# Shaping a minibinder against LinC

We begin with an 81-residue minibinder that lays one strand alongside a strand of its target, the bacterial protein LinC, with a helix and a loop making contact nearby.

Here is the target: MPAYVASKHGVAGLTRAAAMEYAQWGIRVNAVCPGFIRTPMVDLMIREEPQIEPQLAARYPLGRIGNPEEVAEAVVWLCSEAASFVTGHTLVIDGGRTAG

And here is the starting design: LPSPKVLQIRDEKGIAVIVIIRDDGTINIILYDEDDDDGDVIVITVKSLEELKKVLRELVKVLKDPKLSKALEEFARLLLQ

Co-folded model of the target and the binder:
Amino acid sequence: MPAYVASKHGVAGLTRAAAMEYAQWGIRVNAVCPGFIRTPMVDLMIREEPQIEPQLAARYPLGRIGNPEEVAEAVVWLCSEAASFVTGHTLVIDGGRTAG
Amino acid sequence: LPSPKVLQIRDEKGIAVIVIIRDDGTINIILYDEDDDDGDVIVITVKSLEELKKVLRELVKVLKDPKLSKALEEFARLLLQ
């Protein structure tokens, strides 16, 4: 788990450093860090072994894994003018898994 | 009618780059690692072709990817039309 945690800190650090360096040109740099997402591959895994879904869900305070659209909406928002003052931010979308 | 232009490339290391040029002139660069189970996504937003060139030049240095360089040349050609 230390390598996984270090990887997450690396993305956040890179995002902050790049945002600070390129802000002078109006360039915004942000990151989205999802938890486990219900992709077509995951759907196949759950269909073959239905017990996987409650096991995955139990790891998340919101009681479920995420949907691809939930990640996509965050990316769209960060791309938009509604987020024009947002730079250097790492938006975690993991159902609360890493809050504590 | 809006007609966004989209470029998508993947390098040999599993890094994918998506460039979206929107009708209002803003440009989004979406970077993610297909080999990373976490699915982290870096979102870069620029407001001009000059800034796009700057970001792509930096990505070429970091990624060391002939495919990216070639795709950049093709994209620049399309933008000049």

All the structures and binding effects we discuss are computed predictions, not measurements.

On the binder's fourth strand, Val41, Val43 and Thr45 form backbone hydrogen bonds with target Val32, Asn30 and Arg28, respectively. The binder's first helix leans against target Tyr22, Trp25 and Ile27, while an acidic loop meets target Lys8 and Cys33.

Each candidate is made from, and compared with, the best design so far, which we call the parent sequence. Residues belong to the binder unless I mark them as the target's.

## 1. p.Asn28Gln/p.Asp38Glu/p.Val46Ser

Asn28, on the third strand, touches target Cys79; loop residue Asp38 meets target Lys8; and Val46, on the fourth strand, rests against target Ile27. Following these changes, the binder is predicted to bind more weakly.

Gln28 and Ser46 keep those partners, and Glu38 reaches target Gly35 and Phe36, with hydrogen bonds to target Lys8 and Tyr60. Placing polar serine against a hydrophobic isoleucine may outweigh these gains.

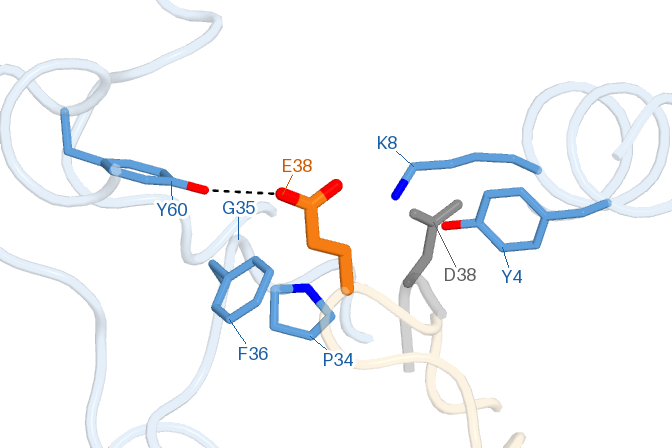
Here is p.Asp38Glu, old side chain gray and new orange, with target residues including Lys8, Phe36 and Tyr60 in blue. Each close-up shows one of several predicted models, with close polar atoms joined by dashes; the description keeps to bonds found in a majority of the models.

## 2. p.Lys47Asn/p.Glu58Gln

Loop residue Lys47 grazes target Glu81, and Glu58, in the helix, lies against target Tyr22. The predicted effect on binding, judged against the parent sequence, is neutral.

Asn47 brushes target Gly26, and Gln58 stays on the tyrosine. Neither original charge seems essential.

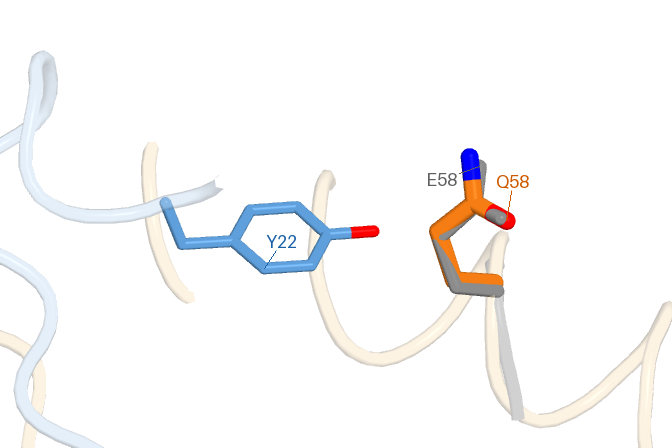
We see p.Glu58Gln beside target Tyr22.

## 3. p.Asp38Tyr/p.Asp40Ile

These loop aspartates touch target Lys8 and Cys33, respectively. Introducing tyrosine and isoleucine leaves the computed affinity about the same.

Tyr38 only skims target Tyr4 and Pro34, while Ile40 adds target Val11. Along the strand, Ile42 picks up target Ala31, and Val43 target Leu78. The extra hydrophobic contact brings no clear benefit, perhaps because position 38 loses its hold.

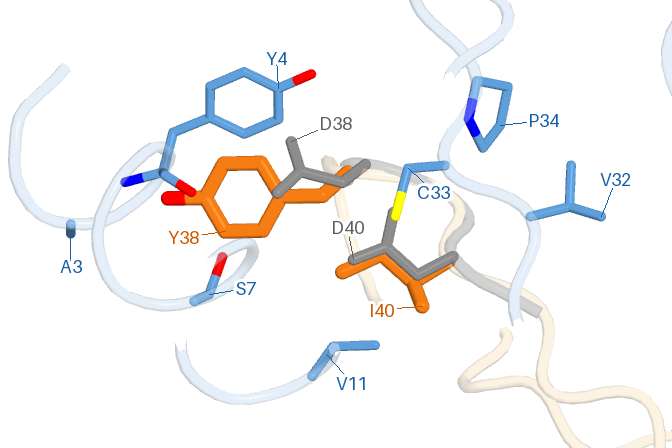
The changes p.Asp38Tyr/p.Asp40Ile appear with target Tyr4, Val11, Cys33 and Pro34.

## 4. p.Asp40Ala/p.Val43Trp

Asp40 touches target Cys33, while Val43, in the middle of the paired strand, sets its side chain against target Val75. Compared with the parent sequence, this variant's predicted binding is far worse.

No reliable bound arrangement emerges, so we have no new contacts to read. Tryptophan may be too bulky to let the strands meet, though the alanine could contribute.

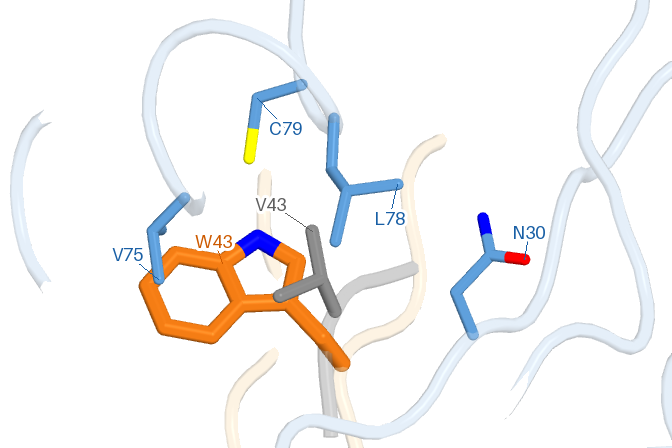
Here is p.Val43Trp with target Asn30, Val75, Leu78 and Cys79.

## 5. p.Asn28Arg/p.Val46Leu/p.Val55Thr

Asn28 meets target Cys79, while strand residue Val46 and helix residue Val55 converge on target Ile27. These changes badly hurt predicted binding.

Again the binder cannot be placed with confidence. Enlarging one valine and making the other polar plausibly spoils their shared hydrophobic patch, but we cannot separate that from adding a long, charged arginine.

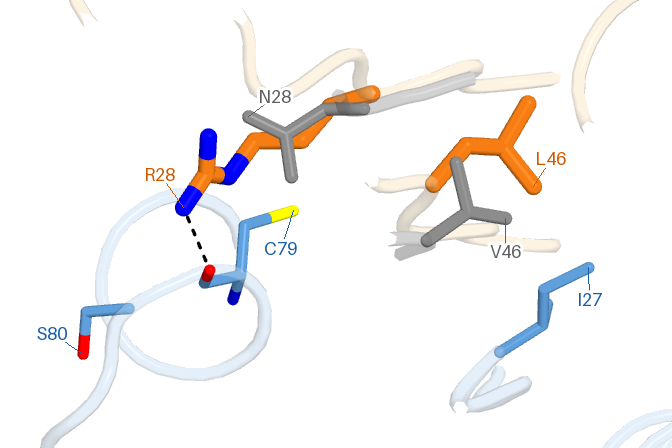
We see p.Asn28Arg/p.Val46Leu with target Ile27, Cys79 and Ser80.

## 6. p.Asp40Pro/p.Glu58Met

Asp40 sits against target Cys33, and Glu58 against target Tyr22. Replacing both acids is predicted to be favorable for binding, and this becomes the parent sequence.

Pro40 now rests on target Val11, and Met58 keeps the tyrosine contact. Proline may steady the loop, while methionine offers the aromatic ring a flexible, nonpolar partner. Reaching that valine or removing these charges was not enough in earlier candidates, so shape probably matters. Neither change can take sole credit.

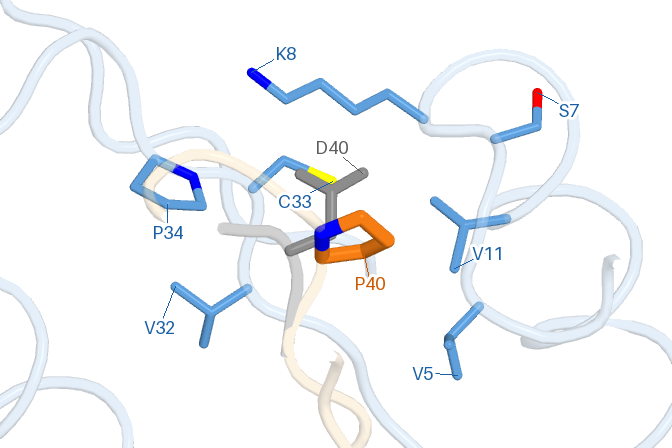
The change p.Asp40Pro appears among target Lys8, Val11 and Cys33.

## 7. p.Pro40Asp/p.Ile44Val/p.Val62Ile

Pro40 touches target Val11, strand residue Ile44 touches target Val29, and helix residue Val62 has no consistent partner. Following these changes, we expect weaker binding.

Asp40 meets target Val11 and Cys33, Val44 keeps its partner, and Ile62 grazes target Ala3 and Tyr4. Elsewhere, Ile30 loses target Val75. The result fits a useful role for proline's rigidity, although thinner packing at position 44 could also explain it.

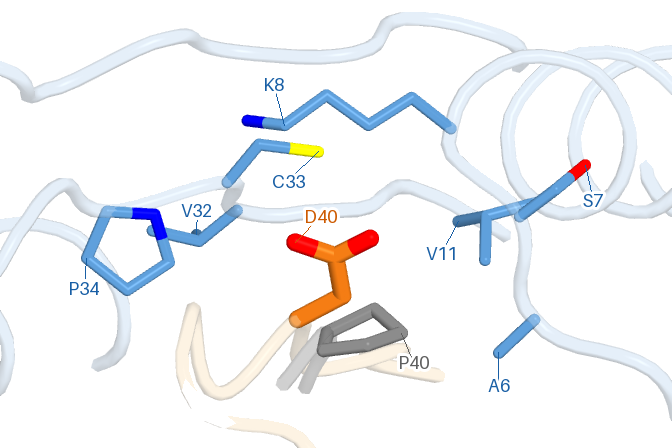
Here is p.Pro40Asp near target Lys8, Val11 and Cys33.

## 8. p.Asp37Pro/p.Asp38Asn/p.Ile42Leu

In the loop, Asp37 skims target Pro34 and Thr39, while Asp38 touches target Gly35 and makes a backbone hydrogen bond to target Lys8. Strand residue Ile42 has only glancing contacts, including target Ala31. The predicted effect on binding is an improvement, and we carry all three changes forward.

Pro37 settles against target Thr39. Asn38 lies against target Phe36 and hydrogen bonds to the backbone of target Ile37. Leu42 remains lightly engaged, while Lys54 gains target Tyr22 and Val62 gains target Leu14. A stiffer, less acidic loop may fit better, and asparagine can donate hydrogen bonds where aspartate's side chain cannot, but no change is isolated here.

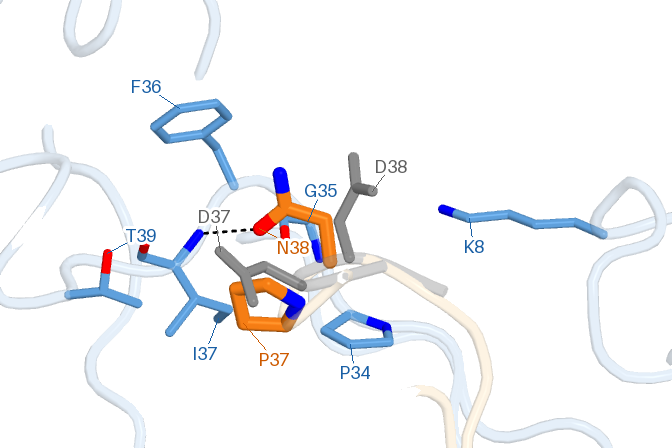
We see p.Asp37Pro/p.Asp38Asn with target Phe36, Ile37 and Thr39.

## 9. p.Leu31Val/p.Val41Ile/p.Lys54Arg

Leu31, on the third strand, touches target Tyr4; Val41 pairs with target Val32; and helix residue Lys54 spans target Tyr22 and Trp25. Introducing these changes leaves predicted affinity essentially unchanged.

Val31 keeps its partner and adds a backbone hydrogen bond to it. Ile41 adds target Val75, while Arg54 retains only the tryptophan. Small gains and losses may cancel.

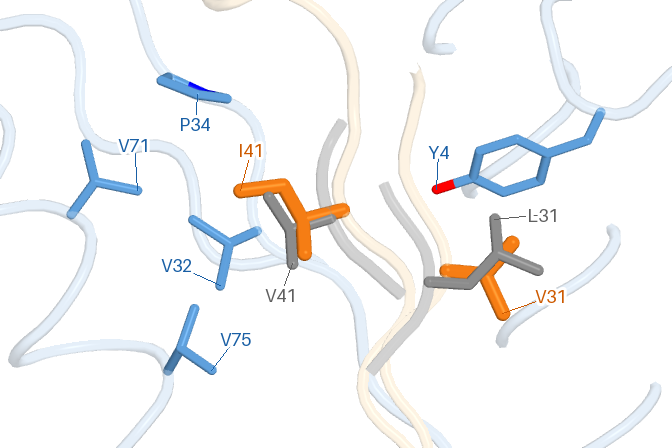
The changes p.Leu31Val/p.Val41Ile appear with target Tyr4, Val32 and Val75.

## 10. p.Leu31Ala/p.Val62Lys

Leu31 lies against target Tyr4, and Val62 against target Leu14. Set beside the parent sequence, this variant's modelled binding is far worse.

Ala31 has no lasting contact, and Lys62 brings a charged side chain against the leucine. Either could be costly: alanine seems too short for a ring that valine still reaches, and lysine is a poor match for a hydrophobic neighbor.

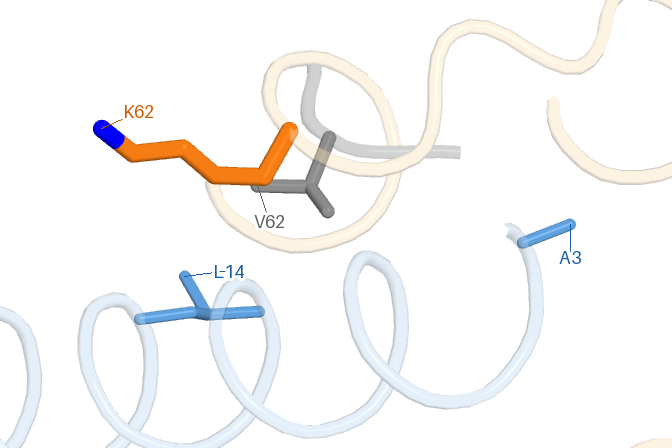
Here is p.Val62Lys with target Ala3 and Leu14.

## 11. p.Asp24Asn/p.Lys54Arg

Loop residue Asp24 has no stable partner on LinC, while Lys54 touches target Tyr22 and Trp25. The pair of changes is predicted to be neutral for binding.

Asn24 stays unengaged, and Arg54 keeps both rings. One long, positive side chain apparently stands in for another.

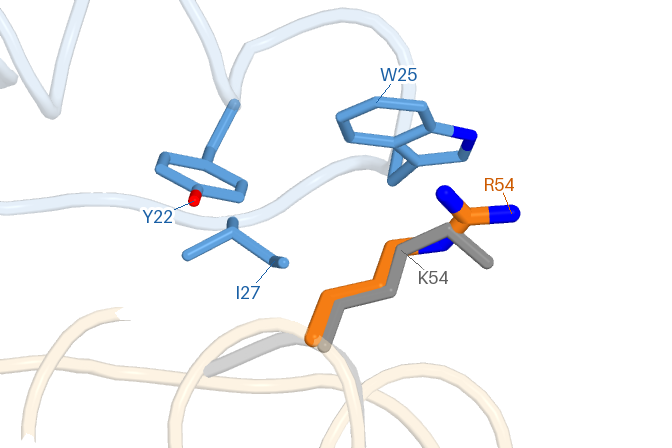
We see p.Lys54Arg beside target Tyr22, Trp25 and Ile27.

## 12. p.Thr26Ile/p.Val41Ile/p.Lys54Arg

Thr26, on the third strand, brushes target Glu81; Val41 pairs with target Val32; and Lys54 meets the same two rings. This combination is neither favorable nor unfavorable for computed binding.

Ile26 stays peripheral, Arg54 holds both rings, and Ile41 again adds target Val75. The backbone pairing at position 41 survives, and probably matters more than an extra methyl group.

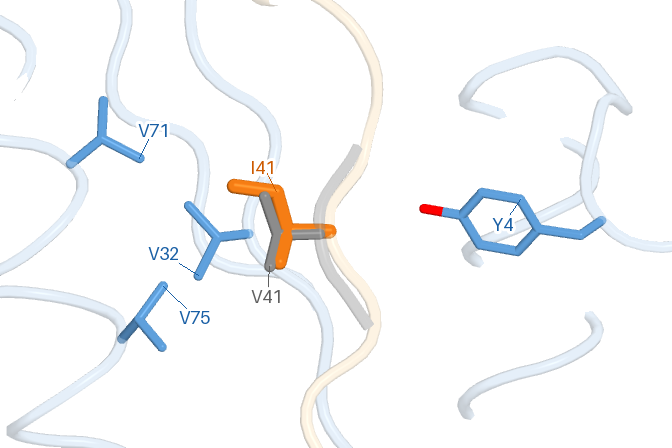
The change p.Val41Ile appears with target Val32, Val71 and Val75.

## 13. p.Asn38Gln/p.Ile44Leu/p.Lys54Pro

Asn38 engages target Phe36 and Ile37, Ile44 touches target Val29, and Lys54 spans target Tyr22 and Trp25. Following these changes, the modelled binding is weaker.

Gln38 keeps the phenylalanine but loses the hydrogen bond, and Pro54 loses the tryptophan. Leu44 holds its partner, and Lys47 gains target Gly26. Glutamine may be too long for that hydrogen bond, and proline probably strains the helix.

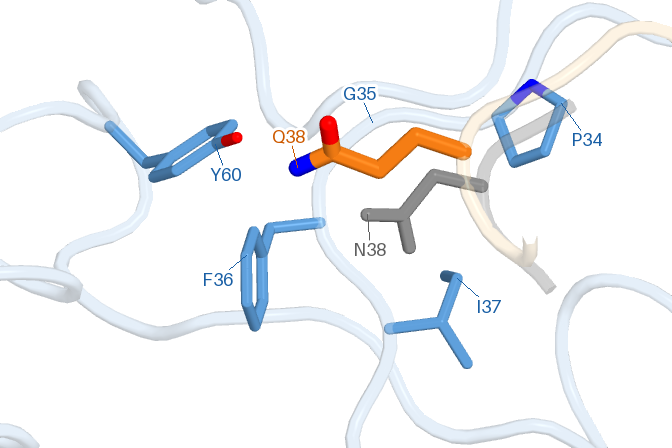
Here is p.Asn38Gln near target Gly35, Phe36 and Ile37.

## 14. p.Asn28Met/p.Val41Ile/p.Met58Leu

Asn28 touches target Cys79, Val41 pairs with target Val32, and Met58 rests on target Tyr22. The expected effect on binding is a reduction.

All three contacts survive; Met28 adds target Val76, and Thr45 reaches target Cys79. However, Pro37, Val43 and Lys54 lose target Thr39, Leu78 and Tyr22, respectively. Since Ile41 is tolerated elsewhere, I suspect that Met28 or Leu58 shifts the fit.

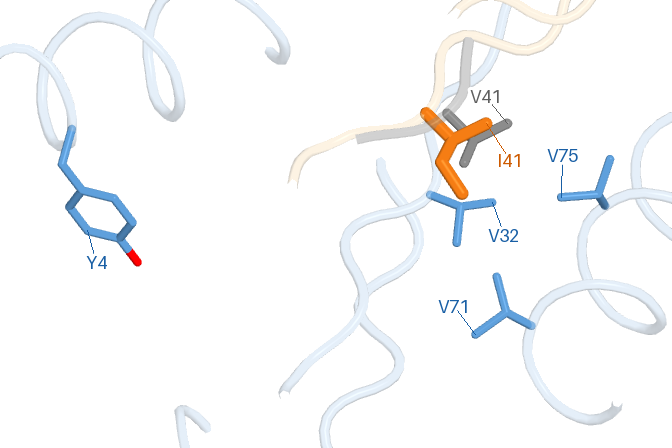
We see p.Val41Ile among target Tyr4, Val32, Val71 and Val75.

## 15. p.Val43Pro/p.Leu63Ile

Val43 pairs with target Asn30 and nestles against target Val75 and Leu78. Leu63, in the helix, has no regular contact. These changes severely hurt predicted binding.

There is no trustworthy complex to inspect. Proline lacks the backbone amide hydrogen used in strand pairing, so a disrupted strand is the likeliest explanation.

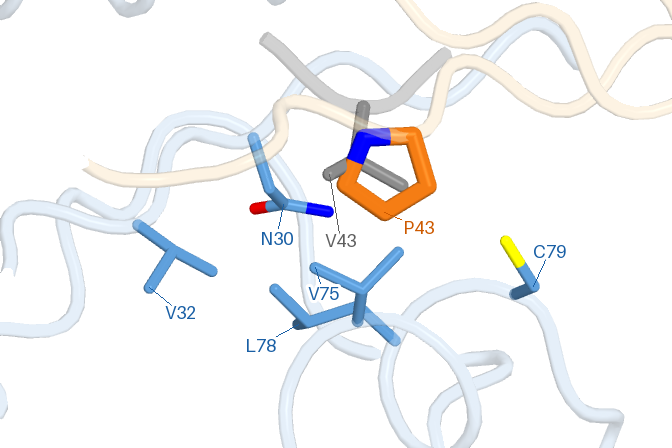
The p.Val43Pro variant is laid onto the parent's pose, beside target Asn30, Val75 and Leu78.

## 16. p.Tyr32Lys/p.Lys54Arg

Tyr32, on the third strand, grazes target Tyr4, and Lys54 touches target Tyr22 and Trp25. This pair is computed to be about neutral for binding.

Lys32 makes a backbone hydrogen bond to target Tyr4, Arg54 keeps only the tryptophan, and Val43 loses target Leu78. The new bond may offset the lost packing.

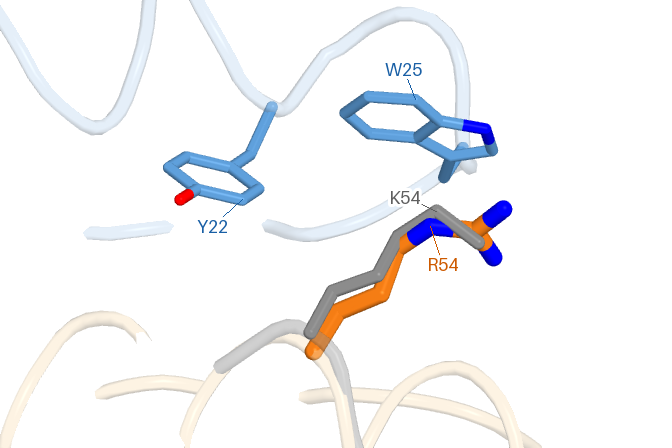
Here is p.Lys54Arg with target Tyr22 and Trp25.

## 17. p.Asn28Val/p.Lys64Trp

Asn28 meets target Cys79, while loop residue Lys64 has no persistent partner. These changes are expected to hurt binding.

Val28 keeps the cysteine and Trp64 finds target Pro2, but Val43 loses target Leu78. That same loss is tolerated in the previous candidate, so the contacts do not really explain this result.

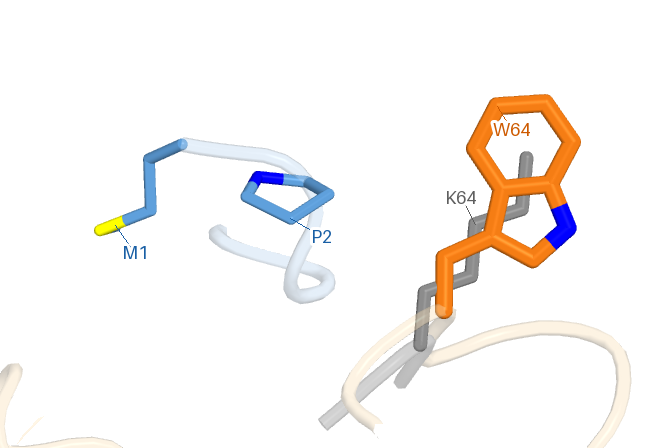
We see p.Lys64Trp beside target Met1 and Pro2.

## 18. p.Ile15Val/p.Asn28Ile/p.Pro40Lys

Ile15, on the second strand, touches target Tyr4; Asn28 meets target Cys79; and Pro40 rests on target Val11. This combination is strongly unfavorable for predicted binding.

Val15 lets go of the tyrosine, Ile28 keeps its partner, and Lys40 adds target Lys8 and Cys33. Pro37 trades target Thr39 for target Phe36, Asn38 gains target Gly35 but loses its hydrogen bond, and Val43 loses target Leu78. Exchanging proline for a lysine next to another positive charge may unsettle the loop, compounding the lost tyrosine contact.

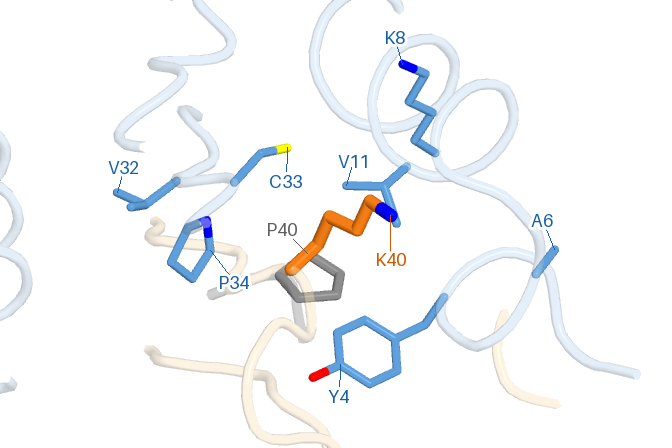
The change p.Pro40Lys appears with target Lys8, Val11 and Cys33.

## 19. p.Tyr32Met/p.Val43Tyr/p.Lys54Trp

Tyr32 skims target Tyr4, Val43 sits against target Val75 and Leu78, and Lys54 spans target Tyr22 and Trp25. Following these changes, the binder is predicted to bind much more weakly.

Met32 disengages. Tyr43 keeps its backbone pairing but exchanges target Leu78 for target Val32 and Cys79. Trp54 adds target Ile27, and Leu42 settles on target Val29. Meanwhile Ile30, Pro37 and Glu51 lose target Val75, Thr39 and Trp25, respectively. The large rings may win contacts by displacing their neighbors.

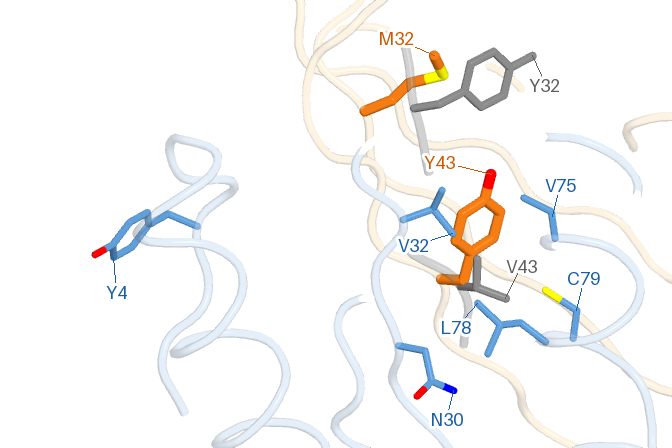
Here is p.Tyr32Met/p.Val43Tyr with target Tyr4, Val32, Val75 and Cys79.

## What LinC wants from a binder

Our best design is candidate 8, which carries p.Asp37Pro/p.Asp38Asn/p.Asp40Pro/p.Ile42Leu/p.Glu58Met. It is predicted to bind better than the start, with a confidently modelled interface.

Here is its sequence: LPSPKVLQIRDEKGIAVIVIIRDDGTINIILYDEDDPNGPVLVITVKSLEELKKVLRMLVKVLKDPKLSKALEEFARLLLQ

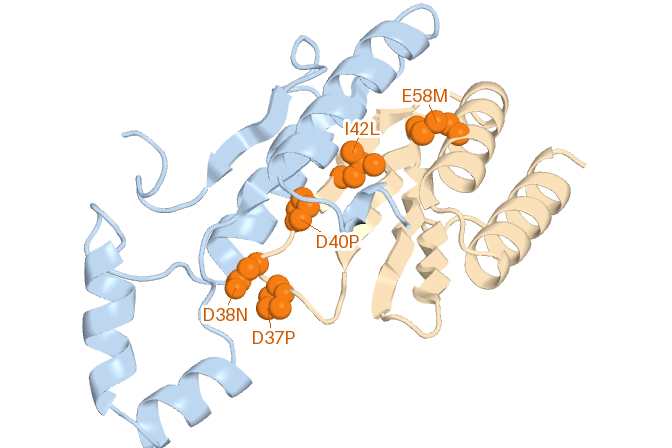
The final complex shows the target in pale blue, the binder in pale orange, and side chains that differ from the start as orange spheres.

Because the changes always come in groups, our lessons about single positions are inferences. The predictions favor an intact strand through binder positions 41, 43 and 45, with a compact valine at 43 facing target Val75 and Leu78. Around it they favor hydrophobic support: Ile15 and Leu31 on target Tyr4, Ile30 on target Val75, Ile44 on target Val29, Val46 and Val55 on target Ile27, Met58 on target Tyr22, and Val62 on target Leu14.

In the binder's loop, they favor prolines at 37 and 40 and a short, neutral amide at 38 over the original aspartates. Position 54 accepts lysine or arginine.

They argue against aromatic rings or proline at 43 and 54, lysine at 40 or 62, and trimming side chains until they lose target Tyr4. Every candidate replacing Asn28, Ile44 or Val46 also fares worse. Above all, the predictions favor preserving the fit of strand, loop and helix together over simply adding contacts.